# Mutating a nanobody against Q9YBD5, one candidate at a time

The target was the protein with UniProt accession Q9YBD5.

Target sequence: MEGEGLLVRKIRSGVVIDHIPPGRAFTMLKALGLLPPRGYRWRIAVVINAESSKLGRKDILKIEGYKPRQRDLEVLGIIAPGATFNVIEDYKVVEKVKLKLPEESQGVLRCPNPTCITRKEREKAVSKMVLVSQDPPAYRCVYCGTTVMGDEIHDLISP

Starting nanobody, numbered sequentially rather than by an antibody scheme: EVQLVESGGGVVQPGGSLRLSCAASGFWFSMYGMSWVRQAPGKGPEWVSSIYANEGRTMYADSVKGRFTISRDNSKNTLYLQMNSLRPEDTALYYCAKDWYSWEKHDWSSQGTLVTVSS

The predicted pose of the binder on its target:
């Protein structure tokens, strides 16, 4: 954990996501399925617009008791590449991952084209989006060629 | 419970205008993109327009570009569709939908609002 002061108590177990670009913590909660009311089952701390020696400003997300799923790193990497994902056990960081834009997304990031084959036949064609730019982030659908970029990508994450 | 209530439909002559509204409740409206979908008698659903969460960027079906304008007011949890230069082909039951990618489903809980364009 970077040397910021403790705005919220340390958690015994769960996940802490640090160095989130300002304004994206609630987008992360939405993508994890943890917005209220469902999120009320979890002890969640959200720090908005904290000072950061590295970034100037950041968001921080702490989710006590949360067991990360394999798709979580992909989902959160799409929202906040460069953020730090920490798995906590017994008040200690046991795993630390720098979130990245996935090179490809299958079944997680949906195509924005309303007439794409992946939008019309929900049972048969699984979306496949490939990364075509890191900055700004951009993905291209392998089926219809439509490209999405920037924050619009966040609206396309499958629930 | 998610609730979407459409209103503003009616009968208009070709070339006329209508403004549809969709009142939303039961979810954090400003966090979700929204769409308008229409269904003419005997046909499957047709995507009309979408608007991104918070960014306000919009997309339109080719058949309505330049004639329809989607908008939202996050302080009122309301989605709008301004329909101008209406044509008989626009006659349909209009529904709003939460999220961009859910518009293909036929399981929305609302009744929609009927738009009839005829002389």
């Amino acid at each position: 954990m970077e040397g910021e002061g403790l705005l919220v108590r340390k958690i015994r177990s769960g996940v802490v996501i640090d160095h989130i670009p300002p304004g994206r913590a609630f987008t992360m909660l939405k993508a994890l399925g943890l917005l209220p009311p469902r999120g009320y089952r979890w002890r969640i701390a959200v720090v908005i617009n904290a000072e950061s020696s590295k970034l100037g400003r950041k968001d921080i997300l702490k989710i006590e008791g949360y067991k990360p799923r394999q798709r979580d790193l992909e989902v959160l990497g799409i929202i906040a590449p460069g953020a730090t994902f920490n798995v906590i056990e017994d008040y200690k960081v046991v795993e630390k991952v720098k979130l990245k834009l996935p090179e490809e997304s299958q079944g997680v990031l949906r195509c924005p084209n309303p007439t794409c084959i992946t939008r019309k036949e929900r049972e048969k064609a699984v979306s496949k989006m490939v990364l075509v730019s890191q900055d700004p982030p951009a993905y291209r659908c392998v089926y219809c060629g439509t490209t999405v970029m920037g924050d619009e990508i966040h609206d396309l994450i499958s629930p | 419970e998610v609730q979407l209530v459409e209103s503003g439909g009616g009968v208009v002559q070709p070339g006329g205008s209508l403004r549809l509204s969709c009142a939303a409740s039961g979810f954090w409206f400003s966090m979700y993109g929204m769409s308008w979908v229409r269904q003419a008698p005997g046909k499957g659903p047709e995507w009309v327009s979408s608007i991104y969460a918070n960014e306000g960027r919009t997309m339109y079906a080719d058949s309505v570009k330049g004639r329809f304008t989607i908008s939202r007011d996050n302080s009122k949890n309301t989605l709008y569709l301004q329909m101008n230069s209406l044509r008989p082909e626009d006659t349909a039951l209009y529904y709003c939908a939460k999220d961009w990618y859910s518009w293909e489903k036929h399981d929305w809980s609302s009744q929609g609002t009927l738009v009839t364009v005829s002389s």

All structures and effects on binding described here were computed by a prediction model, not measured at the bench.

## 1. p.Tyr52Lys and p.Tyr101Val

The first candidate replaced two of the binder's tyrosines with a charged lysine and a small, branched valine. The starting design could not be placed reliably on the target, so what the tyrosines touched was unknown. The pair came out behind in the prediction. Its placement was also uncertain, leaving no contacts to explain why.

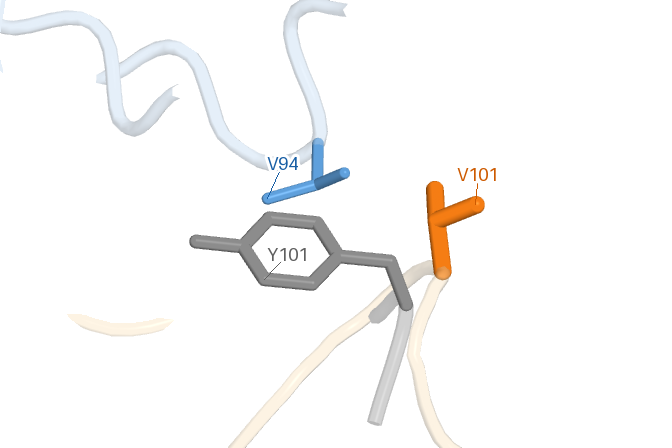
Close-up of p.Tyr101Val near target Val94, with the parent laid onto the new pose, the old side chain gray, the new one orange and the target blue. Here and below, any dashes link polar atoms that lie close in one sampled model; the text counts only contacts that most of the models share.

## 2. p.Gly33Asn and p.Tyr101Asn

The start remained the parent, meaning the best design so far. Its Gly33 and Tyr101, neither with known partners, both became asparagine. The predicted effect was negative. Again no dependable binding position emerged, and neither mutation could be blamed individually.

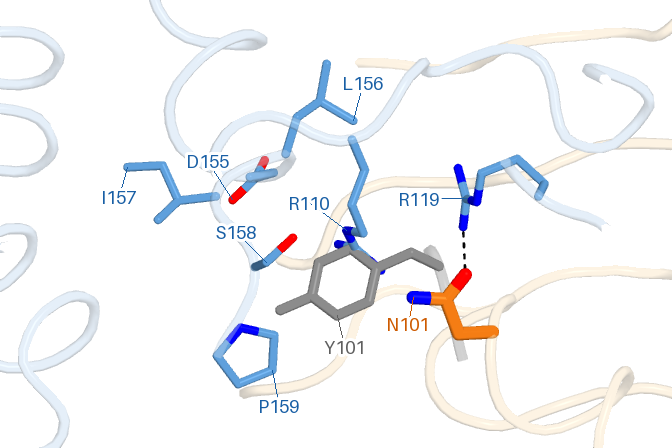
Close-up of p.Tyr101Asn with target Arg110, Arg119 and Asp155 through Pro159.

## 3. p.Tyr32Asp

Binder Tyr32, whose contacts were likewise unknown, exchanged its ring for a short acidic side chain. This candidate was inferior by the score. The position may prefer a ring to an acid, but there was no trustworthy structure to show why.

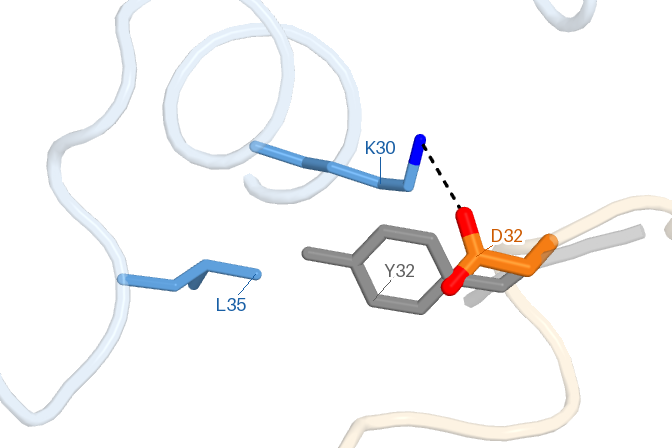
The p.Tyr32Asp mutation beside target Lys30 and Leu35.

## 4. p.Gly33Ala and p.Ala53Ser

Still working from the unplaced start, this candidate added a methyl group at binder position 33 and a hydroxyl at 53. The modelled interface improved, and the candidate became the parent.

The nanobody now had a credible pose, with both new residues meeting Asp155 on a target helix. Ala33 rested against it, while Ser53 hydrogen-bonded to it through both backbone and side chain. Serine suits an aspartate because its hydroxyl can donate a hydrogen bond in very little space, and alanine may have steadied the backbone where glycine was flexible. The mutations arrived together, so neither earned sole credit.

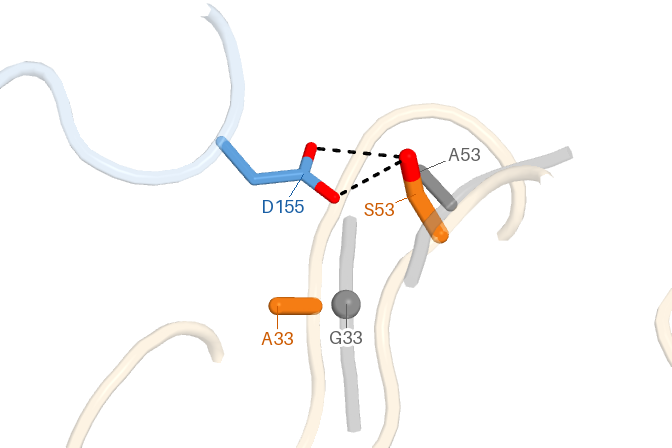
The p.Ala53Ser and p.Gly33Ala mutations around target Asp155.

## 5. p.Ala33Gly and p.Asn54Gln

Binder Ala33, which lay against target Asp155, returned to glycine. Asn54, which only grazed target Asp151, lengthened to glutamine. The combination was predicted to be strongly deleterious.

The binder could no longer be placed with confidence, although Ser53 remained. Losing the methyl at 33 may have loosened the fit around Asp155, but the longer amide at 54 could also have interfered.

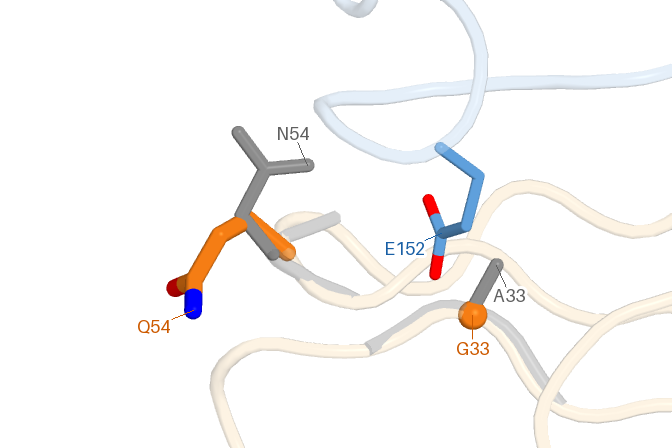
The p.Ala33Gly and p.Asn54Gln mutations with target Glu152, the parent overlaid on the new pose.

## 6. p.Trp28Leu

Binder Trp28, which covered the hydrophobic target residues Phe26 and Leu35, became leucine. The mutation was predicted to be neutral and was not kept.

Leu28 still met Leu35 but no longer reached Phe26. Elsewhere, binder Glu104 gained a hydrogen bond to the backbone of target Glu121. A smaller nonpolar side chain apparently sufficed here, or the new bond offset the lost packing.

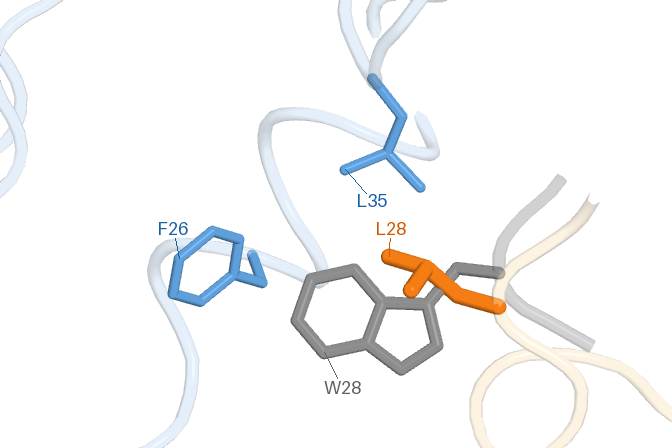
Close-up of p.Trp28Leu with target Phe26 and Leu35.

## 7. p.Met59Ile

Binder Met59 leaned on Pro112 in a target loop and was changed to the shorter, branched isoleucine. The prediction was essentially unchanged, so candidate 4 stayed the parent.

Ile59 only brushed Pro112. Binder Trp103 gained a hydrogen bond to the backbone of target Arg119 and contact with Lys120, while binder Lys98 came near the similarly charged target Arg38. These shifts may have cancelled out, or close packing at 59 may matter little.

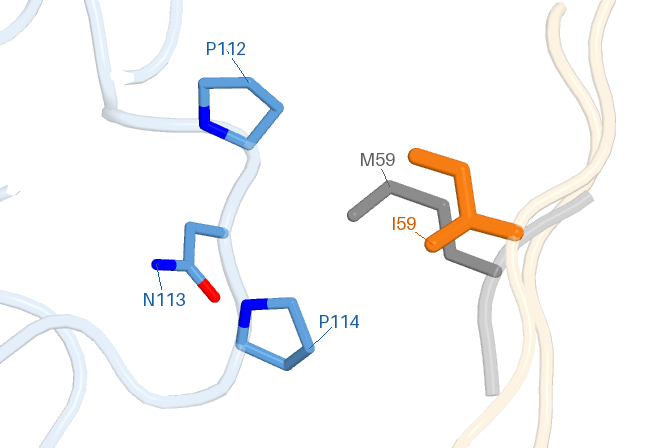
The p.Met59Ile mutation beside target Pro112, Asn113 and Pro114.

## 8. p.Ala33Gly and p.Asn54Asp

Binder Ala33 gave up the methyl next to target Asp155, and Asn54, at the edge of target Asp151, became an acid. The candidate came out far behind in the prediction.

No reliable pose remained. A negative charge near target Asp151, Glu152 and Asp155 could be repelled, but that would not explain candidate 5, with its uncharged glutamine. The shared glycine was the simpler explanation, although both candidates also lost Asn54.

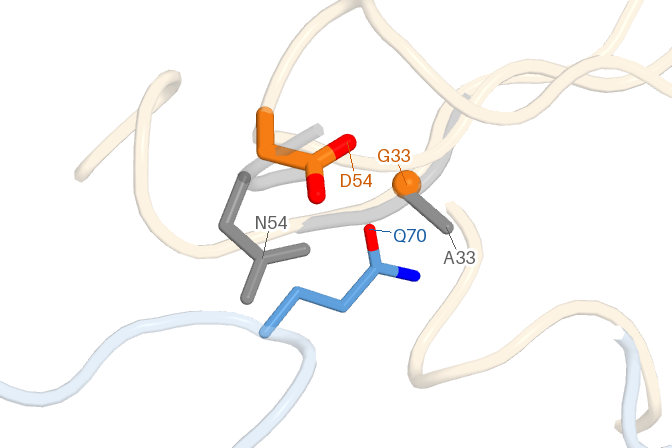
The p.Ala33Gly and p.Asn54Asp mutations with target Gln70, the parent overlaid on the new pose.

## 9. p.Trp100Phe

Binder Trp100, which sat against target Pro112 and Leu156, was trimmed to phenylalanine. The predicted effect was large and positive, making this the new parent.

Phe100 kept both partners, added packing against Asp155 and made a backbone hydrogen bond to target Arg119. Binder Arg57 and Tyr101 gained hydrogen bonds to the target backbone at Thr147 and Arg110, respectively. Target Arg110 also switched its salt bridge from binder Asp99 to Glu104. As the only mutation, Phe100 deserved the credit: the smaller ring probably preserved the hydrophobic contact while letting its loop settle more snugly.

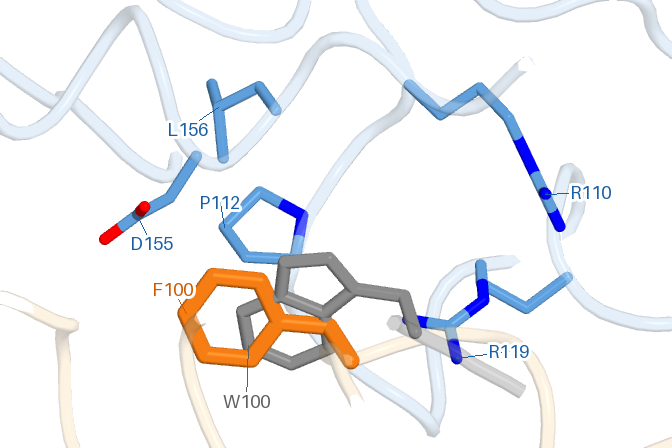
The p.Trp100Phe mutation among target Arg110, Pro112, Arg119, Asp155 and Leu156.

## 10. p.Tyr32Trp and p.Glu55Ala

Binder Tyr32, which lay along target Lys30, grew to tryptophan, and Glu55, which had no consistent partner, became alanine. The result was probably inferior by the score, and the parent was retained.

Trp32 kept Lys30 and reached target Pro159. However, binder Trp28 lost contact with Phe26, Ala33 with Asp155, and Arg57 with Thr147. Binder Asp99 regained its salt bridge, but Glu104 approached another acid, target Glu121. The bulkier ring may have displaced its neighbours, though its effect was not isolated.

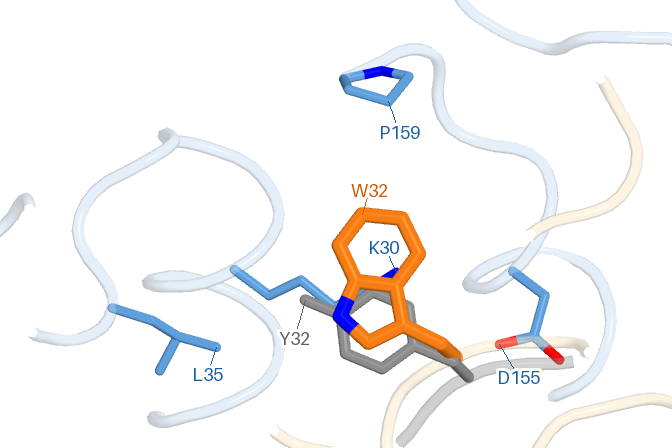
Close-up of p.Tyr32Trp with target Lys30, Leu35, Asp155 and Pro159.

## 11. p.Met31Glu and p.Glu55Ser

Binder Met31 touched target Phe26, Thr27, Lys30 and Leu35, and its backbone hydrogen-bonded to Lys30. It became glutamate, while the unengaged Glu55 became serine. The pair was predicted to be beneficial, and both were carried forward.

Glu31 kept the backbone bond and confined its packing to Thr27, to which it also hydrogen-bonded. Ser55 nestled against target Glu152 and hydrogen-bonded to it. In effect, a negative charge moved from near an acidic patch to near a lysine, a plausible reason for the gain. Either mutation might have contributed most.

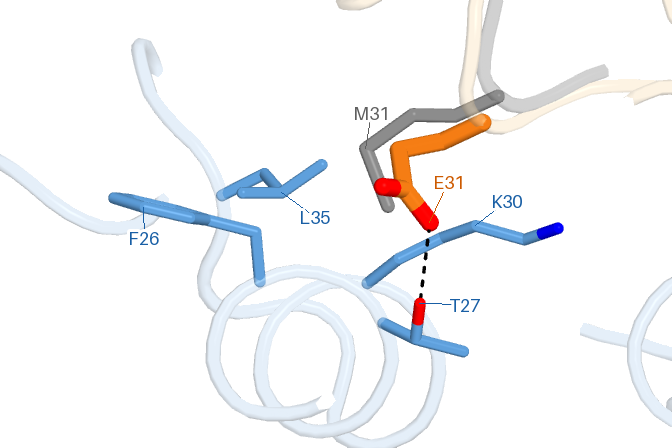
The p.Met31Glu mutation with target Phe26, Thr27, Lys30 and Leu35.

## 12. p.Ser55Thr and p.Glu104Trp

Binder Ser55, bonded to target Glu152, became threonine. Glu104, which formed salt bridges with target Arg110 and Arg119, became tryptophan. The modelled interface deteriorated sharply.

Thr55 preserved serine's contacts. Trp104 lay against target Arg119, Lys120 and Glu121 but could not form salt bridges. Binder Asp99 paired with Arg110 instead, while contacts elsewhere fell away, including binder Phe100's with Pro112. Losing the acid that faced both arginines was the likelier cause, though threonine was not tested alone.

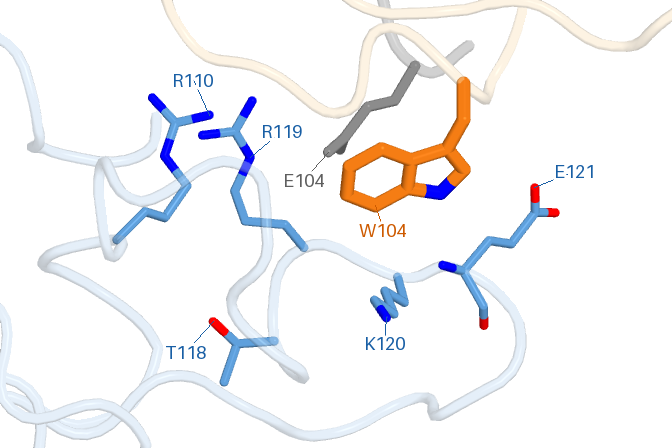
Close-up of p.Glu104Trp with target Arg110 and Thr118 through Glu121.

## 13. p.Trp28Val and p.Glu31Leu

In the parent, still candidate 11, Trp28 spanned target Phe26, Leu35 and Pro36, and Glu31 bonded to Thr27 and Lys30. They became valine and leucine, respectively. The predicted effect was negative.

Val28 reached only Leu35. Leu31 touched Phe26 and Lys30 and kept the backbone bond, but lost Thr27. Binder Asn54 gained a hold on target Asp151, while Met59 and Phe100 slipped off Pro112. Since leucine had been tolerated at 28 in an earlier parent, valine may have been too small, or the polar contact at 31 may have been missed.

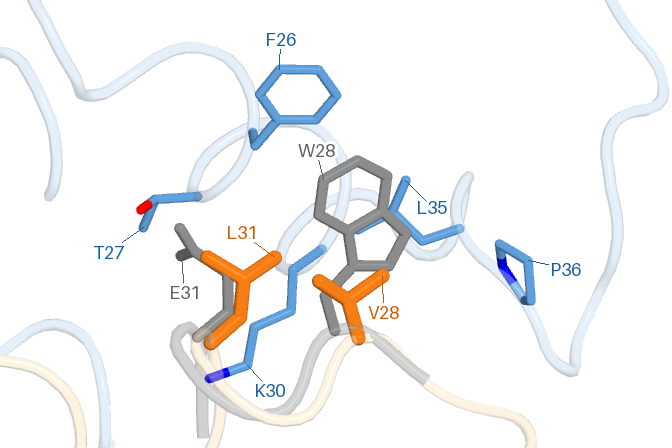
The p.Glu31Leu and p.Trp28Val mutations with target Phe26, Thr27, Lys30, Leu35 and Pro36.

## 14. p.Gly26Ile

Binder Gly26, which skimmed target Pro37, became isoleucine. The candidate came out about level in the prediction and was not adopted.

Ile26 found no lasting partner, suggesting that the position lay outside the working interface. Binder Asn54 engaged target Asp151 and Tyr101 met Ser158, while Arg57 lost Thr147 and Met59 lost Pro112, apparently an even trade.

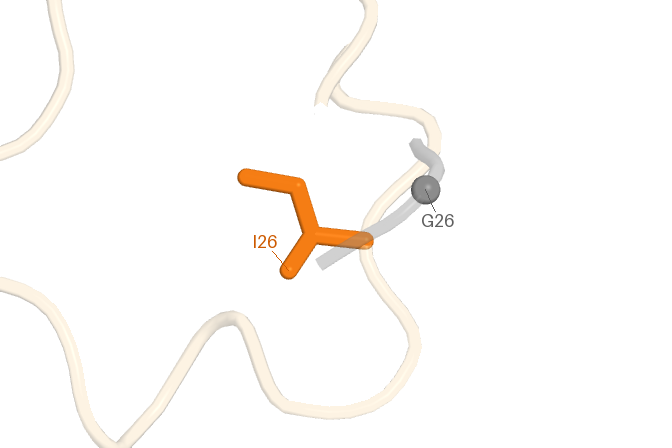
Close-up of p.Gly26Ile, with no target residue near enough to draw.

## The resulting design

Candidate 11 was the best overall, far superior to the start by the score. It carried p.Met31Glu, p.Gly33Ala, p.Ala53Ser, p.Glu55Ser and p.Trp100Phe, and its interface was modelled with confidence.

Final sequence: EVQLVESGGGVVQPGGSLRLSCAASGFWFSEYAMSWVRQAPGKGPEWVSSIYSNSGRTMYADSVKGRFTISRDNSKNTLYLQMNSLRPEDTALYYCAKDFYSWEKHDWSSQGTLVTVSS

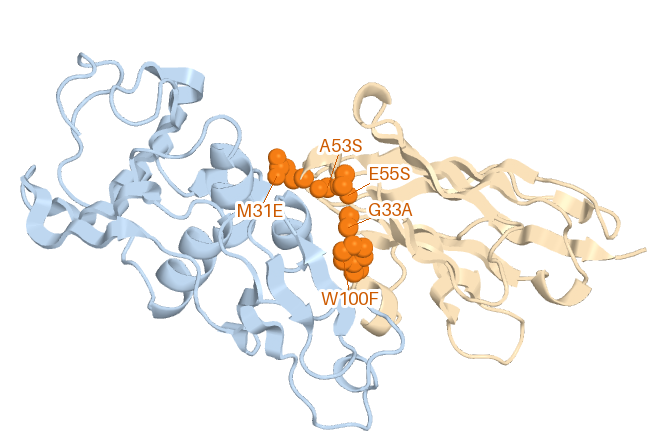
The whole final complex, with the target pale blue, the binder pale orange and side chains that differ from the start as orange spheres.

## What this target wants from a binder

Along the target's acidic helix, the predictions favored small binder residues: Ala33 against Asp155, and hydroxyls at 53 and 55 for Asp155 and Glu152. Binder Tyr52 lay across both acids, and Arg57 paired with Glu152.

Around target Arg110, Pro112, Arg119 and Leu156, they favored aromatic rings backed by an acid: phenylalanine rather than tryptophan at 100, the clearest single gain, alongside Tyr101 and Glu104. Binder Trp47 and Met59 covered target Pro114 and Pro112, with isoleucine tolerated at 59.

On the target patch from Phe26 to Pro36, they favored a sizeable hydrophobic residue at binder position 28, glutamate at 31 and tyrosine at 32.

The predictions argued against aspartate at 32. With less certainty, because the mutations came in pairs, they also disfavored glycine at 33, tryptophan at 32 or 104, valine at 28 with leucine at 31, and removing the tyrosines at 52 and 101.